# Designing a minibinder against ribosomal protein uL29

An arginine flanked by two others forms a knot of positive charge on the helical surface of the target, bacterial large ribosomal subunit protein uL29. Hydrophobic side chains and a tyrosine lie farther along the site. All structures and binding effects described here were computed, and none was measured.

Target sequence: MADPLKAQDLRQMSDEQLELLYKERVRDLFALRVQASTQRRDVPMEIRKARRDIARILTVKRERELQRQRQASPAPGQSSST

Starting binder: PPKMSKEEVEALLEELLERVKNGDKDASSEILLIFFVYIDDEIMDKLDEEEDKIFYDYIKANANGKVSSDLAERLARIILKYIQ

Co-folded model of the target and the binder:
Amino acid sequence: MADPLKAQDLRQMSDEQLELLYKERVRDLFALRVQASTQRRDVPMEIRKARRDIARILTVKRERELQRQRQASPAPGQSSST
Amino acid sequence: PPKMSKEEVEALLEELLERVKNGDKDASSEILLIFFVYIDDEIMDKLDEEEDKIFYDYIKANANGKVSSDLAERLARIILKYIQ
Repeated sequence: MADPLKAQDLRQMSDEQLELLYKERVRDLFALRVQASTQRRDVPMEIRKARRDIARILTVKRERELQRQRQASPAPGQSSST
Repeated sequence: PPKMSKEEVEALLEELLERVKNGDKDASSEILLIFFVYIDDEIMDKLDEEEDKIFYDYIKANANGKVSSDLAERLARIILKYIQ
């Protein structure tokens, strides 16, 4: 939550770990939105950080998909349906 | 770090929306990534209440892997509105 996410660390995570982390950051974002509403305090830096963390997670997920496409024919290398 | 033109973004979003209709969960995440690329903090401050709600609904639905076609079209419309 407090520490910046580094792309190198994210790239070592499994698809399941990335998805769980994404869900965690989404919960953080919603919690920050509630805090801003109920405490009459804007937490713009925390909200921006959570958005950036989410964007980094999505970037790594996209890079991983592109890597799978480059390494071989698009086999079912993704975790679930395609 | 190159950004795409509005025309390139529009074409990409059209392709991604078709993938969302076909149940491609990676496509919904790609649309959200495009949103983060083009909707910076200043533009986020300009979103009206309905647009802000669409963003939060989208990010929650995407986390559950269940972005509807309609929700994806709404977020795509916001992206295109604020690029130009």

In the starting model, binder helix 2 lay against target Leu58, helix 3 faced target Arg48, Arg51 and Arg52, and helix 4 ran along target Tyr22, Val26 and Phe30. Each candidate carried binder mutations and was compared with the parent sequence, the best design up to that point.

## Candidate 1

Arg19Asn, Leu32Glu, Met44Tyr and Asn62Val came together. Binder Arg19 had no steady contact, Leu32 packed against target Tyr22 and Leu58, Met44 touched target Arg51, and Asn62 hydrogen-bonded to target Tyr22. Predicted affinity fell sharply, and no reliable binding pose emerged. Placing charge in a hydrophobic contact and removing a hydrogen-bonding group were both plausible causes.

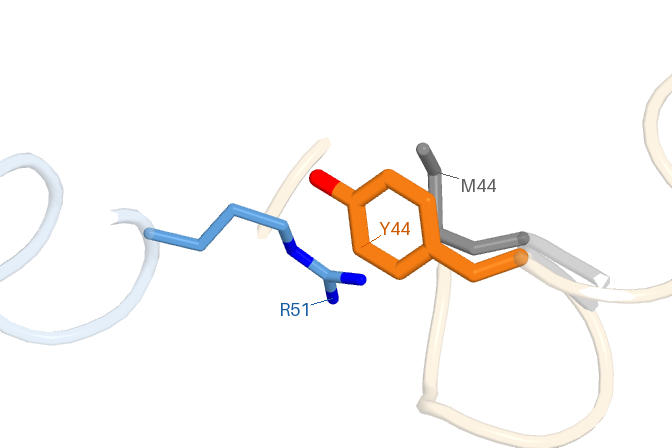
Met44Tyr near target Arg51, overlaid on the parent's pose, with the old side chain gray, the new orange and target residues blue. Dashes in these pictures mark polar contacts in a single prediction; some don't hold up in repeat predictions, and the text doesn't count them.

## Candidate 2

Phe36Leu altered a helix 2 residue that rested on target Arg51, Ile54, Ala55 and Leu58. This single mutation was predicted to impair binding severely, leaving the complex poorly defined. Leucine, although hydrophobic, probably could not cover the patch as the broad aromatic ring had.

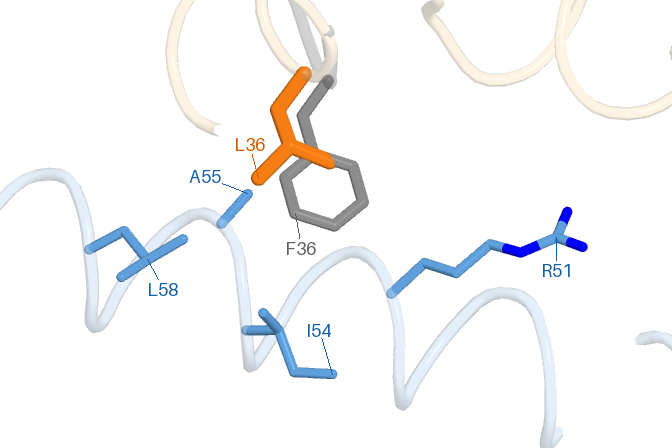
Phe36Leu with target Arg51, Ile54, Ala55 and Leu58.

## Candidate 3

This candidate combined Asp26Asn, Ser29Tyr, Asp40Ser and Ala63Val. Binder Asp26 sat against the like-charged target Glu65, Ser29 and Asp40 grazed target Leu58 and Arg51 respectively, and Ala63 packed on target Tyr22. The set was expected to hurt badly. No dependable pose was found, perhaps because tyrosine or valine crowded a space suited to a small residue.

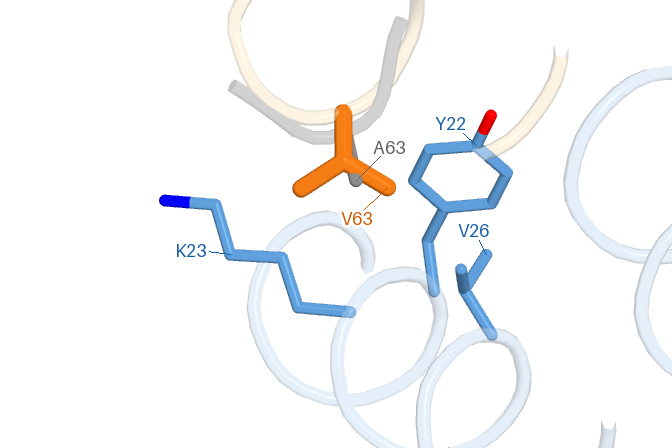
Ala63Val with target Tyr22, Lys23 and Val26.

## Candidate 4

Asp41Asn changed the helix 3 residue that formed salt bridges with target Arg48, Arg51 and Arg52. It was predicted to be strongly deleterious, and the binder's placement became uncertain. Asparagine nearly matches aspartate in shape, which pointed to the negative charge as the important feature.

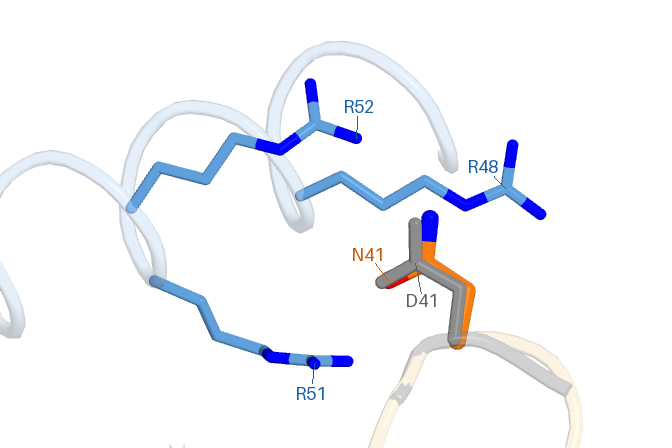
Asp41Asn, overlaid on the parent's pose, with target Arg48, Arg51 and Arg52.

## Candidate 5

Asn62His replaced the helix 4 residue that hydrogen-bonded to target Tyr22. Predicted affinity rose, and this candidate became the parent sequence. Histidine kept the hydrogen bond and also packed against the tyrosine, so its ring probably supplied useful extra contact. Elsewhere, binder Glu30 no longer sat close to the like-charged target Glu65.

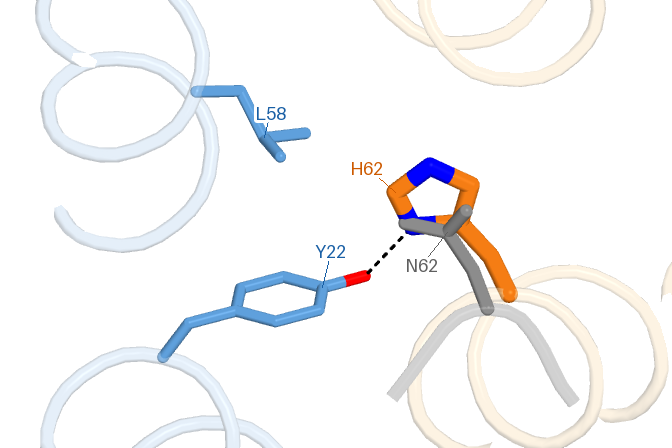
Asn62His with target Tyr22 and Leu58.

## Candidate 6

Ile59Leu and Lys60Gly altered neighbors on helix 4. Binder Ile59 touched target Val26 and Ile54, while Lys60 lay on target Phe30. The pair was predicted to be neutral and was not retained. Leucine kept both contacts and reached Phe30, which glycine only brushed, so the packing may simply have been redistributed.

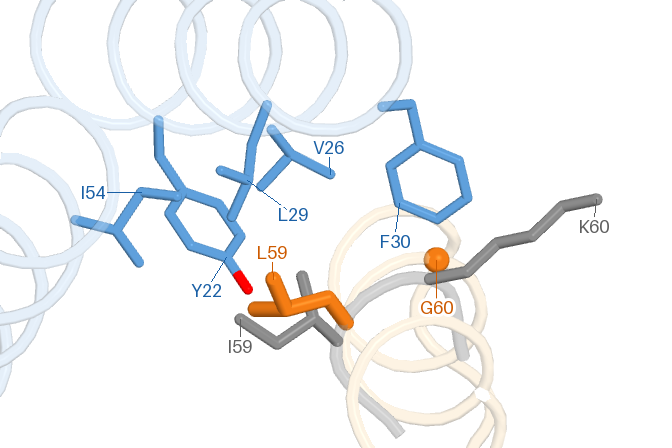
Ile59Leu and Lys60Gly with target Tyr22, Val26, Leu29, Phe30 and Ile54.

## Candidate 7

Leu33Ile, Phe36Gln, Met44Tyr and His62Arg were combined. Binder Leu33 packed on target Leu58 and Arg62, Phe36 on Arg51, Ile54 and Ala55, Met44 on Arg51, and His62 on Tyr22. Predicted affinity dropped steeply, with no credible pose. Losing the Phe36 ring was a likely contributor, given candidate 2, although the other mutations could also have mattered.

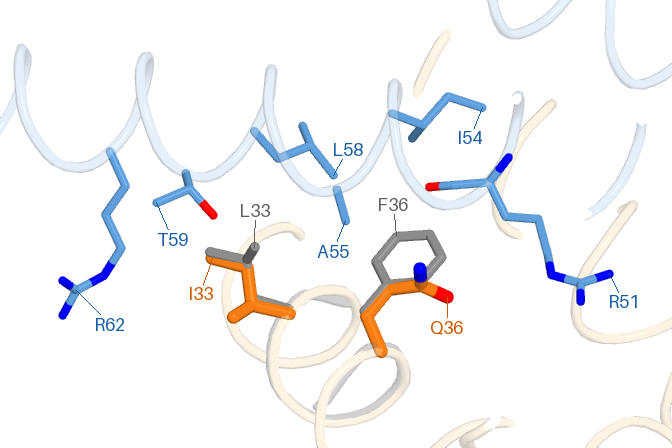
Phe36Gln and Leu33Ile, overlaid on the parent's pose, with target Arg51, Ile54, Ala55, Leu58 and Arg62.

## Candidate 8

Asp45Glu accompanied Lys60Gly. Binder Asp45, on helix 3, formed a salt bridge with target Arg48, and Lys60 touched target Phe30. Predicted affinity stayed about level, and the parent sequence was kept. Glutamate preserved the bridge, suggesting that either acid could serve, while glycine again gave up most of the Phe30 contact.

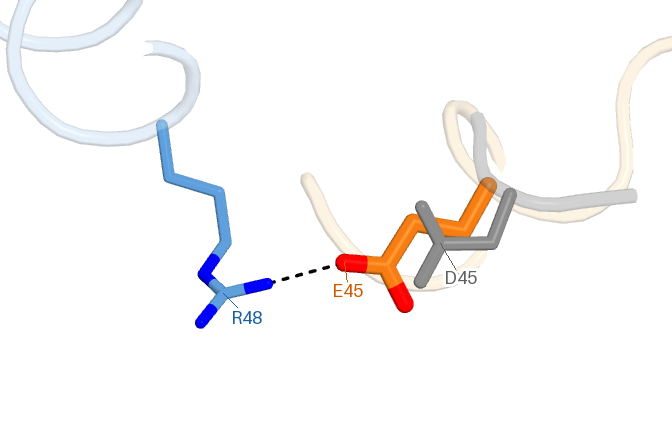
Asp45Glu with target Arg48.

## Candidate 9

Glu30Asp shortened a helix 2 acid that paired with target Arg62, and Ile59Phe enlarged the residue touching target Val26 and Ile54. Together they were predicted to impair binding greatly, and the model settled on no trustworthy pose. The ring may have been too bulky for a space that accepted isoleucine or leucine, but neither mutation was tested alone.

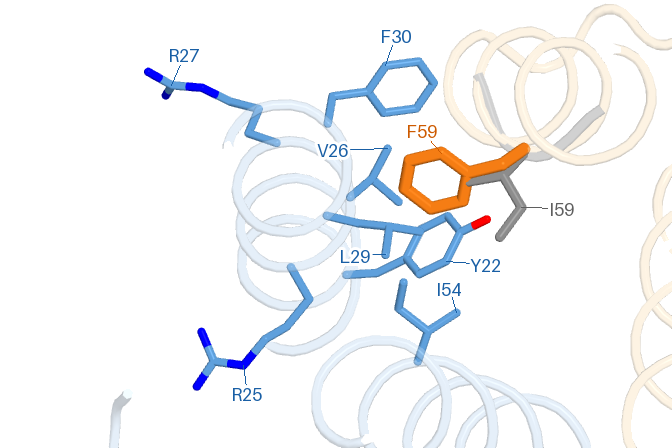
Ile59Phe, overlaid on the parent's pose, with target Tyr22, Val26, Leu29, Phe30 and Ile54.

## Candidate 10

Asp26His, Glu30Asp, Val37Phe and Asp40Pro were introduced in helix 2 and the following loop. Binder Asp26 lay near target Glu65, Glu30 paired with target Arg62, and the other two had no steady contacts. The combination was predicted to improve binding and became the parent sequence.

His26 packed against and hydrogen-bonded to Glu65, plausibly turning repulsion into attraction, though its contribution was not isolated. Asp30 kept the salt bridge, casting more suspicion on Ile59Phe in candidate 9. Phe37 and Pro40 made no lasting contacts, while binder Asp45 gained a bridge to target Arg51.

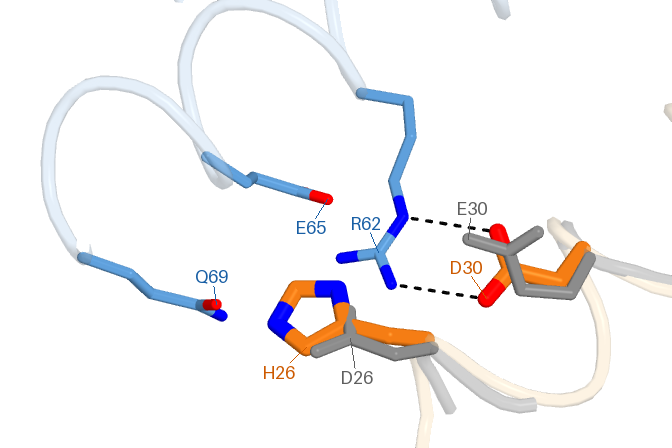
Asp26His and Glu30Asp with target Arg62, Glu65 and Gln69.

## Candidate 11

Asp41Tyr replaced the acid that now packed on target Arg48 and bridged to Arg51 and Arg52. The mutation was expected to hurt considerably. Tyrosine still touched Arg48, but both bridges vanished, as did those of binder Asp45. Packing apparently could not substitute for charge.

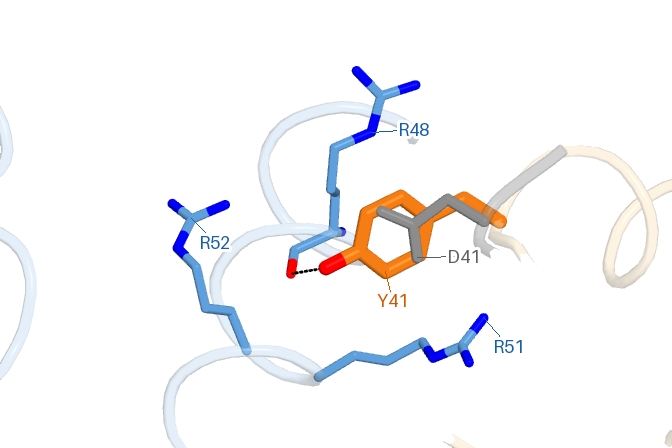
Asp41Tyr with target Arg48, Arg51 and Arg52.

## Candidate 12

Asp41Gln changed the same arginine-bound acid, and Glu42Trp changed a neighbor with no steady target contact. A large fall in predicted affinity followed. Glutamine touched target Arg48 without forming salt bridges, tryptophan found no partner, and binder Asp45 lost its bridge to target Arg51. Charge loss at position 41 was again the likeliest explanation.

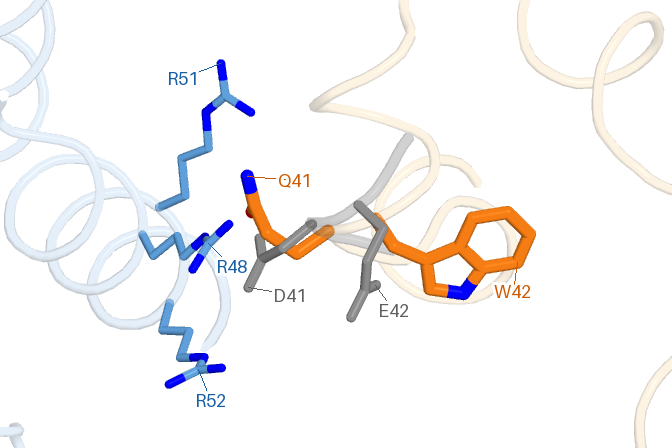
Asp41Gln and Glu42Trp with target Arg48, Arg51 and Arg52.

## Candidate 13

Asp30Glu, Phe37Val and His62Asn restored starting residues, and Gly65Asn altered a loop. Binder Asp30 paired with target Arg62, His62 packed on and hydrogen-bonded to target Tyr22, and the others had no steady contacts. The set was predicted to be deleterious. Glu30 kept the bridge, Val37 made no contact, and Asn65 grazed target Glu19. Asn62 retained the hydrogen bond but lost the packing, a probable cost in light of candidate 5.

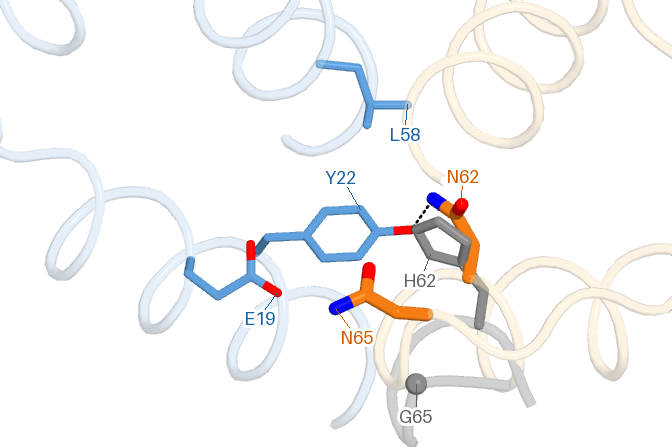
His62Asn and Gly65Asn with target Glu19, Tyr22 and Leu58.

## Candidate 14

Phe35Tyr added a hydroxyl to a helix 2 residue with no steady target contact, and Lys60Gly removed the side chain resting on target Phe30. This pair was predicted to be beneficial and became the parent sequence. Tyr35 did not engage the target, and Gly60 scarcely reached Phe30. Binder Ile59 gained packing on target Ile54, while Phe55 lost it on target Arg51. These contacts did not clearly explain the gain.

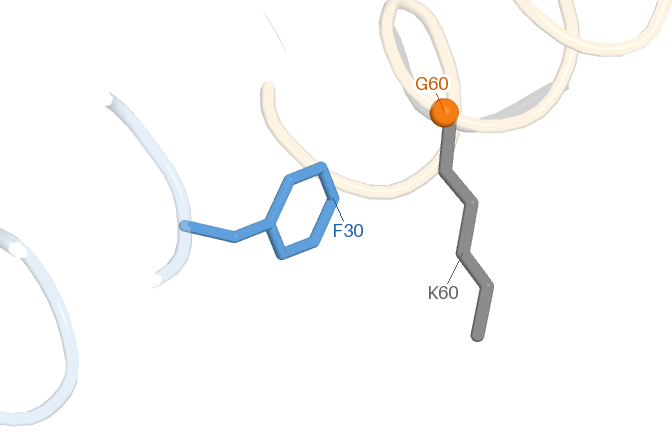
Lys60Gly with target Phe30.

## Candidate 15

Asp41Ser was paired with Ala63Ser. Binder Asp41 packed on target Arg48 and bridged to Arg51, while Ala63 touched target Tyr22 and Val26. Predicted affinity fell. Both serines kept the packing, but positions 41 and 45 lost their bridges to Arg51. The missing charge probably mattered, although a hydroxyl beside Val26 might also have been unfavorable.

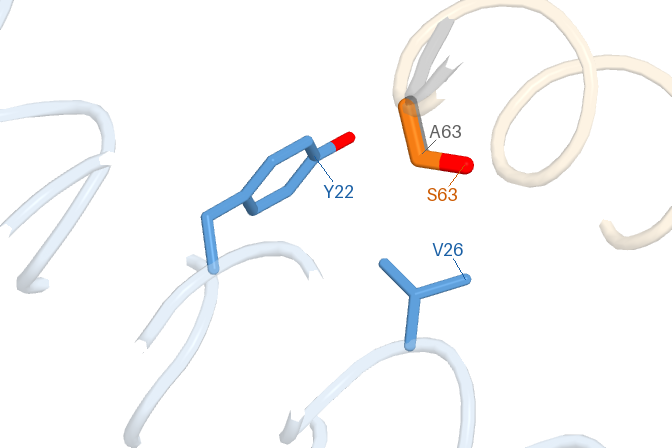
Ala63Ser with target Tyr22 and Val26.

## Candidate 16

Leu33Met changed the residue lying on target Leu58 and Arg62, and Ala63Leu changed the one against target Tyr22 and Val26. The pair was expected to hurt binding. Methionine kept the same partners, and leucine additionally reached target Lys23. The contacts did not account for the loss, though crowding at position 63 or methionine's flexibility could have contributed.

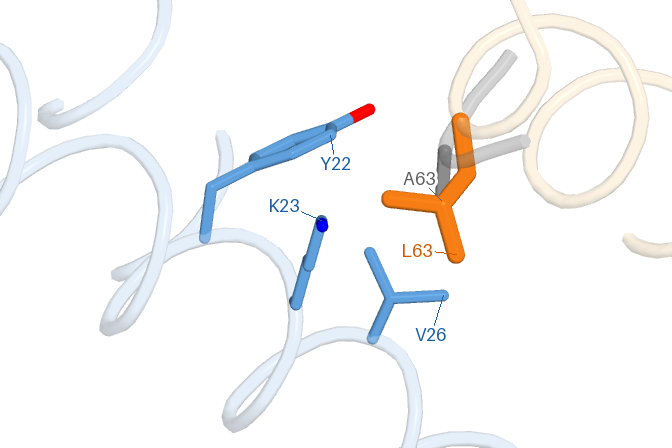
Ala63Leu with target Tyr22, Lys23 and Val26.

## What this target wants from a binder

Candidate 14 was the best design overall, with a confidently modelled interface and predicted binding far better than at the start. It carried Asp26His, Glu30Asp, Phe35Tyr, Val37Phe, Asp40Pro, Lys60Gly and Asn62His.

Final binder: PPKMSKEEVEALLEELLERVKNGDKHASSDILLIYFFYIPDEIMDKLDEEEDKIFYDYIGAHANGKVSSDLAERLARIILKYIQ

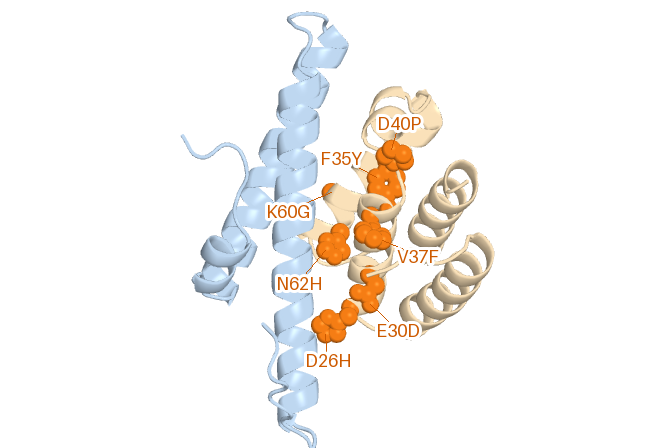
The final complex, with the target pale blue, the binder pale orange and side chains differing from the start as orange spheres.

The predictions favored aspartate at binder position 41 against the target's arginine cluster, phenylalanine at 36 over target Arg51, Ile54 and Ala55, and histidine at 62 against target Tyr22. Single mutations supported each of these choices.

With less direct evidence, they favored histidine at binder position 26 opposite target Glu65, either acid at 30 and 45 facing arginines, leucines at 32 and 33 on target Leu58, isoleucine or leucine at 59, and alanine at 63. Binder Asp52, Phe55 and Tyr56, which between them contacted target Leu29, Phe30 and Arg33, were never varied.

The predictions argued most clearly against neutralizing position 41 or removing the ring at 36 and, more tentatively, against charge at 32 or added bulk at 59 and 63.